Our target is a bacterial enzyme, the bifunctional 4-hydroxy-2-oxoglutarate aldolase/2-dehydro-3-deoxy-phosphogluconate aldolase. The site we are looking at is a patch of helices and their adjoining loops.

Here is the target: MSDPLQCILTHRVVAIVRLDDLTQSSRLVRALLDGGLRAIEFTLTNRDALAVTSRLRQEFAEFSDGTACLGIGSVKSVADASAAIQAGAQFLVTPIVSTAVIEASLQRATPVVSGAMTPTEIHQAWTSGASIVKVFPARGLGPGYIRDVLAPMPEVRLMPTGGVDTSNLAAYLRAGAVAVGVGGKLVDAVAVRAGRWSDIRYAAEELVARAKECCV

And here is our starting minibinder, 91 residues long: PASWRSFTPEERRLFAAQAISAKALAERQGSSVADAFARIMRAVEDDPSATPEERERRERFMEAFAEYQREAGDRPLDSPDDFAEYWRRRQ

The two are predicted to dock like this:
């Protein structure tokens, strides 16, 4: 039985795909998986994201055998959530706190990673049932922000996203984040257009290695 | 009513996951598990794509959860094993 939440918590890095063109998505997913990433999110801002997600769920055995999980982000409404789950999303990601989306996700037994930034928003997302709270955007906040939020709310699972790369990922995890979200530094649109799959695989390998440093 | 006896294997897995989520939600909110489960089930009302079959399933799940709560008392739903034991005893 697949457990997308446990997949994220075990592997601690979520790759965020935000591109203009998803025609190379199969090769992108192969490169990310070969690099050791196990949680991959396609945002609804990508053209054809729903159709591509449905195809990828059938194409890659890793999304069915429990070794990896495929999610859909930029979910902002119950209609978005329903369409994403119908397309085969194993987890949902929101940029904002929506009690309605969180509850719809629980009804469908689908983990939700809810975007929030301030302690009040984080608390609201958590108490509404979010599986993880995505601290977004995290650019400019740093690991100290994570420590400060967790001091009064140590039960909350935080995932900083925005400006995370190999130089700061370990510091976020050591501050208590359960995972990190990584976008354009990993899924570089120029590299994807140029077919530089080895570059993407190596970037994924480096992120995975840095995340593992914190498990010991 | 035999609502839980008619559950498919997929429905049983969904019901168990929702019941476990209700327990977690109740703890976070300081509410009863029954209230948290009802809140999760109400999400179907806000989903314009919900089919009549999904709405009928929600009713069966509400009935099954109420029956479980009456039989289990205050015993928490901590794992799928708790729910598997419930099904075994009712076969």
């Amino acid at each position: 039985m697949s457990d997308p939440l446990q997949c994220i918590l075990t592997h601690r890095v979520v790759a965020i795909v935000r591109l203009d063109d998803l025609t190379q998505s199969s090769r992108l997913v192969r490169a990310l998986l070969d690099g050791g990433l196990r949680a991959i999110e396609f945002t609804l801002t990508n053209r054809d994201a729903l159709a591509v997600t449905s195809r990828l769920r059938q194409e890659f055995a890793e999304f069915s055998d429990g070794t990896a999980c495929l999610g859909i982000g930029s979910v902002k409404s119950v209609a978005d959530a329903s369409a994403a789950i119908q397309a085969g999303a194993q987890f949902l990601v929101t940029p904002i706190v929506s009690t309605a989306v969180i509850e719809a996700s629980l009804q469908r037994a689908t983990p939700v990673v809810s975007g929030a930034m301030t302690p009040t928003e984080i608390h609201q997302a958590w108490t509404s049932g979010a599986s993880i709270v995505k601290v977004f955007p995290a650019r400019g906040l740093g690991p100290g922000y994570i420590r400060d939020v967790l001091a009064p709310m140590p039960e909350v699972r935080l995932m900083p996203t925005g400006g995370v790369d190999t130089s700061n990922l370990a510091a976020y995890l050591r501050a208590g984040a359960v995972a990190v979200g990584v976008g354009g530094k990993l899924v570089d649109a120029v590299a994807v257009r140029a077919g530089r799959w080895s570059d993407i695989r190596y970037a994924a390998e480096e992120l995975v290695a840095r995340a593992k440093e914190c498990c010991v | 009513p035999a609502s839980w006896r008619s559950f498919t294997p997929e429905e049983r897995r969904l019901f168990a996951a929702q019941a476990i989520s209700a327990k977690a939600l109740a703890e976070r909110q300081g509410s009863s598990v029954a209230d948290a489960f009802a809140r999760i089930m109400r999400a179907v009302e806000d989903d314009p794509s919900a089919t009549p079959e999904e709405r009928e399933r929600r009713e069966r799940f509400m009935e099954a959860f109420a029956e479980y709560q009456r039989e289990a008392g205050d015993r928490p739903l901590d794992s799928p094993d708790d729910f598997a034991e419930y099904w075994r005893r009712r076969q």

None of these binders has been made or tested, so every structure and binding effect is a prediction.

At the start, the binder's first helix uses Q18, R28 and Q29 to hydrogen-bond to the target's backbone. Its second helix rests against target E103, L106 and Q107, and the following loop reaches target V78, S82 and R108. Each trial mutates the best design so far, which we'll call the template.

## Trial 1

Variant R13Y + L25I + A43Y + S49H is predicted to be affinity-lowering. In the first helix, Y13 picks up target M1, and position 25 shifts from target S128 to G129. In the second, Y43 loses alanine's contacts with target E103 and Q107, while H49 in the loop finds no steady partner. Tyrosine may be too bulky at 43, but we can't separate the mutations.

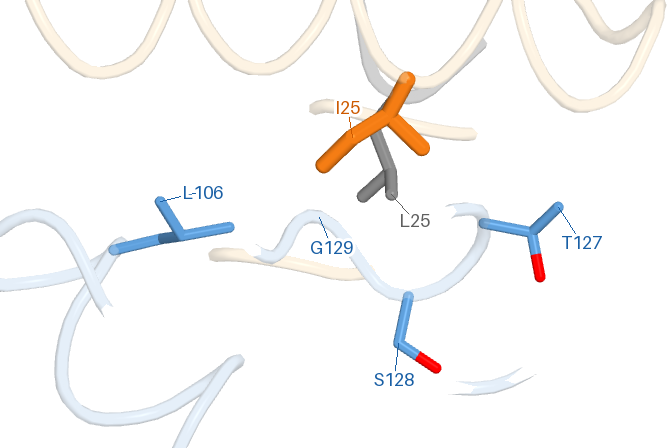
L25I beside target S128 and G129, with the old side chain gray, the new one orange and target residues blue. In every panel, a dashed line is a polar contact in that particular model; the text goes by what most predictions agree on, which may be fewer bonds.

## Trial 2

Judged against the template, V44Y has a looser predicted hold. Both valine and tyrosine lie against target Q107 from the second helix, and binder R39 even gains a salt bridge to target E103. The contacts don't explain the decline.

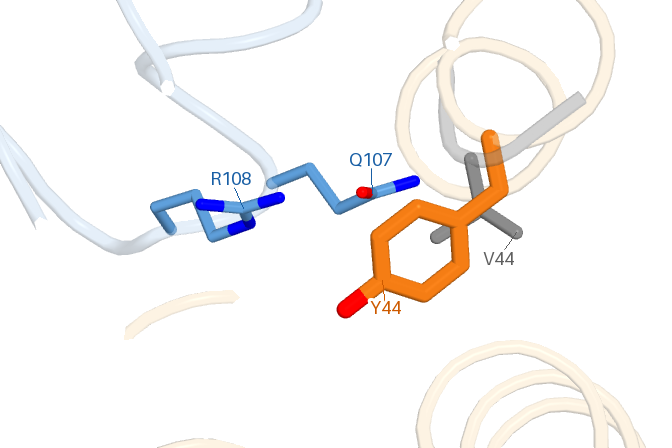
V44Y beside target Q107 and R108.

## Trial 3

Now we make L14M + Q29L + A43L + D47F. The computed outcome for binding is a steep decline, with no reliable placement on the target. In the template, Q29 hydrogen-bonds to target T127, and D47 bonds to target S82 and pairs with R108. Hydrophobic replacements can do none of that, a plausible cause, though the other mutations may contribute.

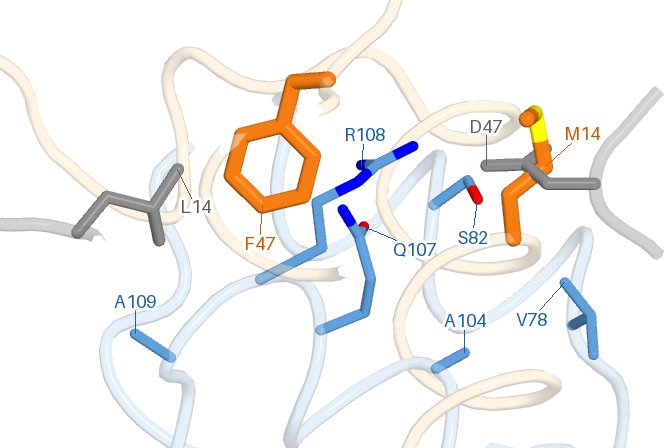
D47F and L14M, laid onto the template's pose, near target V78, S82 and R108.

## Trial 4

Once R13M + S21Y + R39L + I40A is made, the binder is predicted to grip far more loosely, and its position becomes uncertain. Alanine removes much of the side chain that covers target L106 and Q107, while tyrosine adds bulk where S21 only grazes L106. Either could hurt, but neither is tested alone.

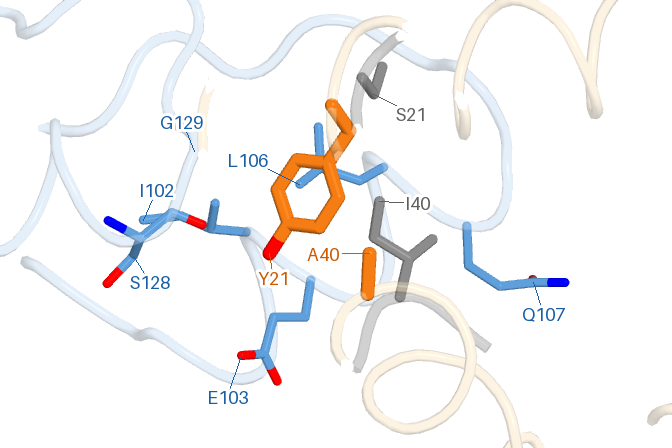
I40A and S21Y, laid onto the template's pose, near target L106 and Q107.

## Trial 5

R28Y is expected to lower affinity sharply. The arginine lies along target W126 and T127 and hydrogen-bonds to the backbone of W126 and A130. With tyrosine, no convincing complex emerges. Presumably it can't reproduce arginine's flexible reach and fan of hydrogen-bond donors.

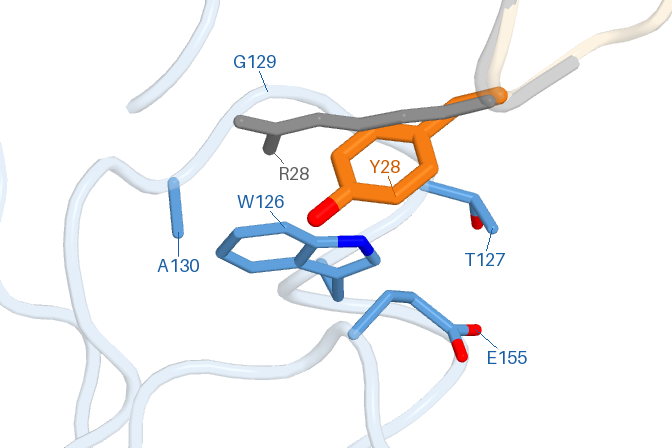
R28Y, laid onto the template's pose, near target W126, T127 and A130.

## Trial 6

Variant Q18K is modelled as strongly affinity-lowering, with no dependable binding geometry. Glutamine's neutral amide bonds to the backbone of target Q107. Lysine may miss that bond, and it could bring unwelcome positive charge near target R108.

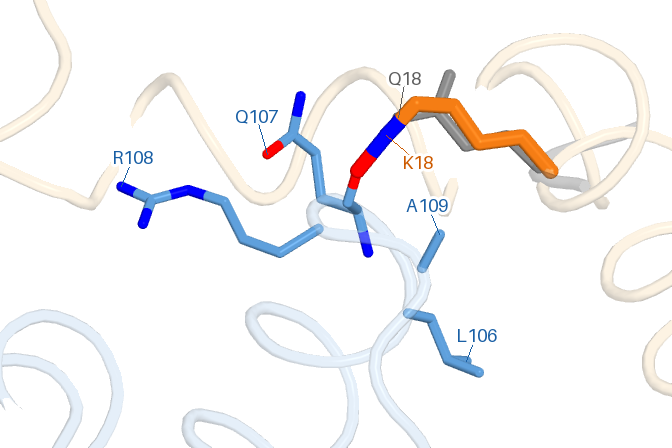
Q18K beside target Q107 and R108.

## Trial 7

Compared with the template, the predicted hold of L25Y is far looser. Leucine sits against target S128, whereas the tyrosine variant can't be placed with confidence. We might infer that there is too little room for an aromatic ring.

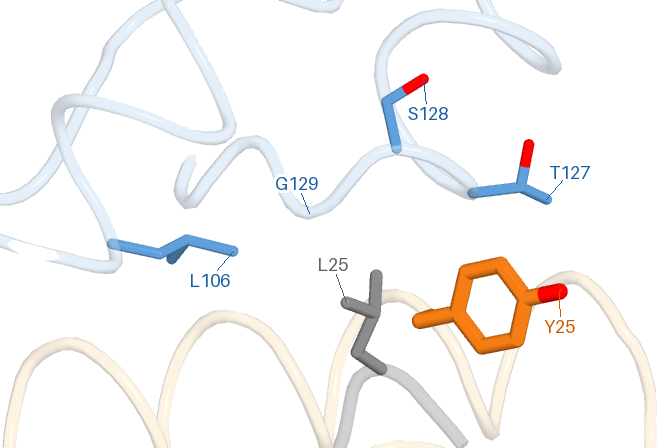
L25Y, laid onto the template's pose, near target S128 and G129.

## Trial 8

Next comes A43G, and the predicted outcome for binding is essentially no change. Glycine only brushes target E103 and Q107, where alanine rests, and binder R39 leaves E103. Perhaps in compensation, binder M41 gains a backbone hydrogen bond to target Q107, and binder V44 meets target V78 and A100. The starting design remains our template.

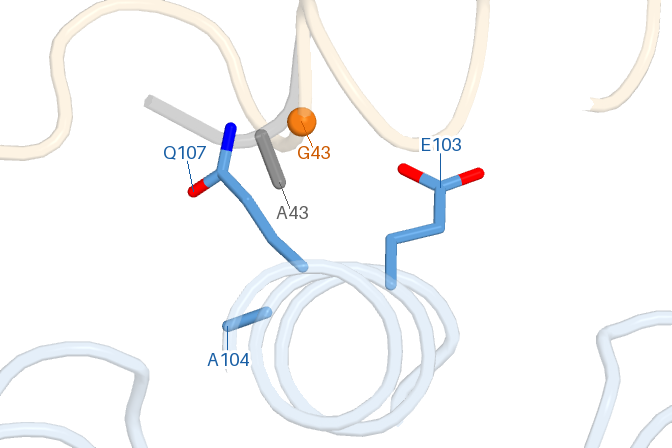
A43G beside target E103, A104 and Q107.

## Trial 9

With E54Q in place, the binder is predicted to grip more tightly. This third-helix position loses its negative charge but only skims target R108 either way, and binder D47 actually loses its salt bridge to R108. So the contacts leave the gain unexplained. We carry E54Q forward.

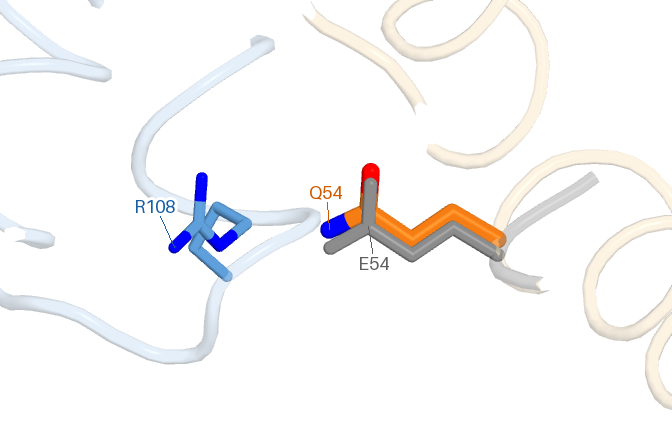
E54Q beside target R108.

## Trial 10

S49L is expected to raise affinity. In the binder's loop, serine hardly reaches target S82, but leucine settles onto S82 and A83. Binder P48 also meets target A79, and binder D47 regains its salt bridge. A larger hydrophobic side chain probably covers these small residues better and steadies the loop. S49L joins the template.

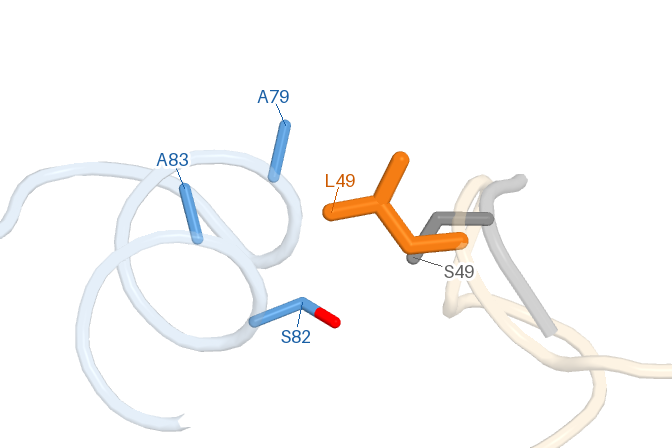
S49L beside target A79, S82 and A83.

## Trial 11

Variant L14M is computed to be affinity-lowering. This first-helix leucine now only skirts target Q107, R108 and A109, while methionine makes fuller contact with A109. That doesn't account for the loss, though ordering a more flexible side chain may carry a cost.

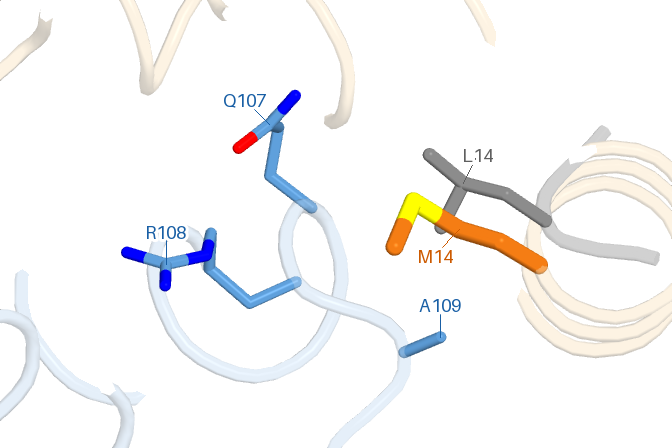
L14M beside target Q107, R108 and A109.

## Trial 12

Set against the template, E10D + Q54R + R75D + P76L has a firmer predicted hold. Where Q54 only skims target R108, R54 lies against it and hydrogen-bonds to target Q107. Arginines can stack their flat ends despite sharing a charge, which may help here. The other mutated positions have no lasting target contact before or after, so Q54R is a plausible contributor, but it isn't isolated. All four go forward.

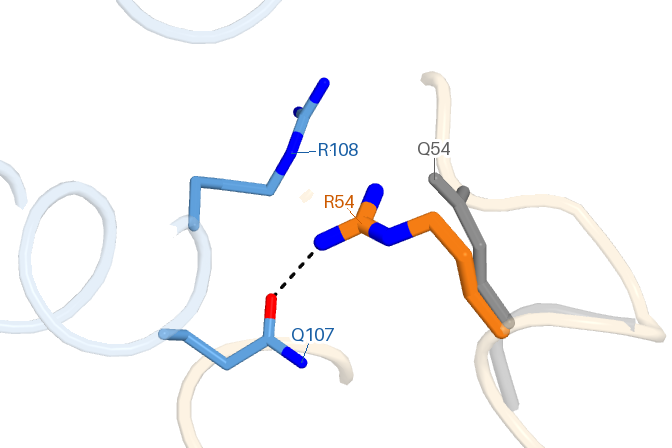
Q54R beside target Q107 and R108.

## Trial 13

We turn to I40V, where the computed outcome for binding is a decline. Both side chains reach target L106 and Q107 from the second helix. Valine is one carbon smaller, so it probably fills that space less snugly.

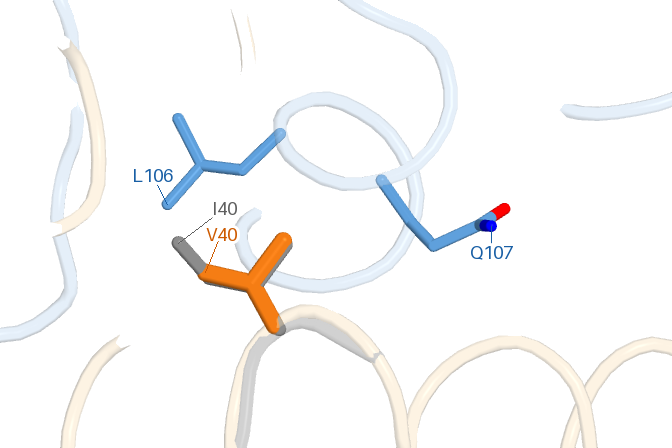
I40V beside target L106 and Q107.

## Trial 14

Once we make R28K + R42E + D46Q + D47N, the predicted grip is much looser, and no trustworthy pose remains. Binder R42 and D46 have little or no target contact to lose. Lysine, however, may miss R28's bonds to target W126 and A130, and asparagine can't keep D47's salt bridge to target R108. We can't apportion the damage.

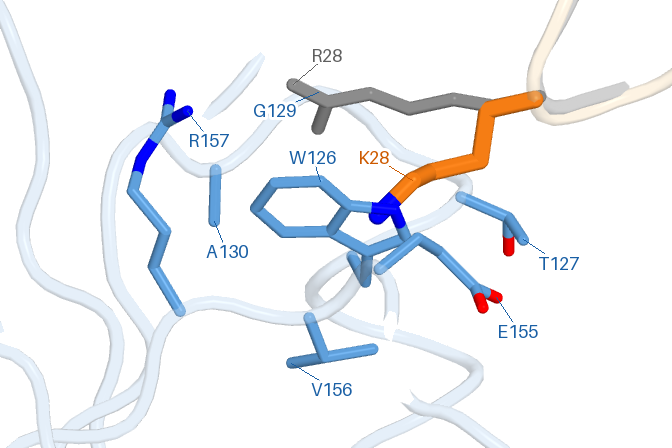
R28K, laid onto the template's pose, near target W126, A130 and R157.

## Trial 15

P48L is expected to lower affinity greatly. Proline rests on target A79, but leucine finds no stable contact. The losses spread: binder D47 and R54 lose their hydrogen bonds to target S82 and Q107, and binder L49 leaves target A83. This suggests that proline's rigid ring holds the loop in shape.

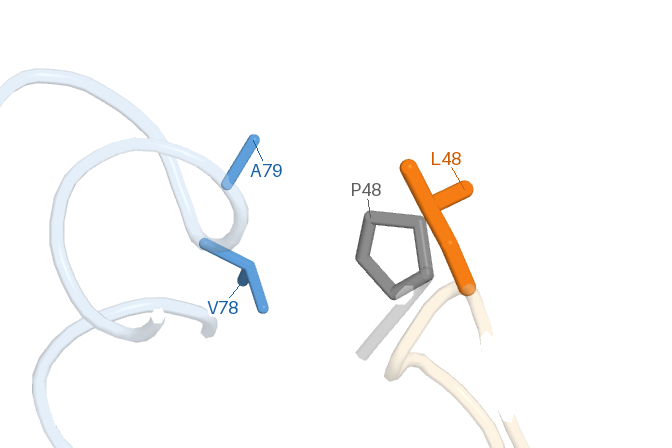
P48L beside target V78 and A79.

## Trial 16

Variant R28Q is predicted to be severely affinity-lowering, leaving the binding mode unresolved. Glutamine removes a positive charge near target R157, which sounds helpful. But, like tyrosine, it probably can't span the backbone of target W126 and A130 as arginine does.

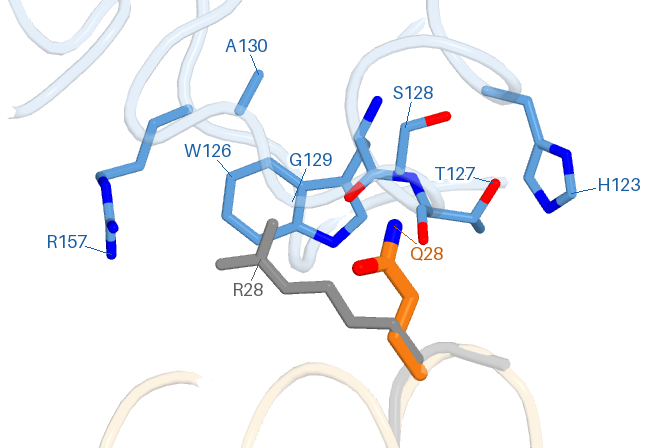
R28Q, laid onto the template's pose, near target W126, A130 and R157.

## What this target wants

Our best design comes from trial 12. It carries E10D + S49L + E54R + R75D + P76L and is predicted to bind far better than the start, with a confidently modelled interface.

Here is its sequence: PASWRSFTPDERRLFAAQAISAKALAERQGSSVADAFARIMRAVEDDPLATPERRERRERFMEAFAEYQREAGDDLLDSPDDFAEYWRRRQ

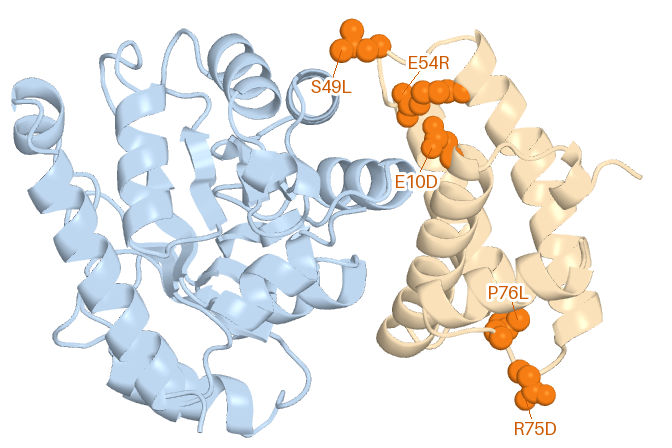
The final complex, with the target pale blue, the binder pale orange and side chains that differ from the start as orange spheres.

The predictions favor a first helix that hydrogen-bonds to the target's backbone, with glutamine at 18 for target Q107 and arginine at 28 for target W126 and A130. Binder Q29 does similar work at target T127, though it is never mutated alone. For packing, they favor leucine at binder positions 14 and 25, isoleucine at 40, valine at 44, and alanine or glycine at 43.

In the binder's loop, they favor proline at 48 and leucine at 49, covering target A79, S82 and A83. Aspartate at 47 and arginine at 54, both meeting target R108, also look useful, though that evidence comes from combined mutations.

What they disfavor in the binder is tyrosine at 25 or 44, lysine at 18, methionine at 14, trimming I40, and giving up R28 or P48.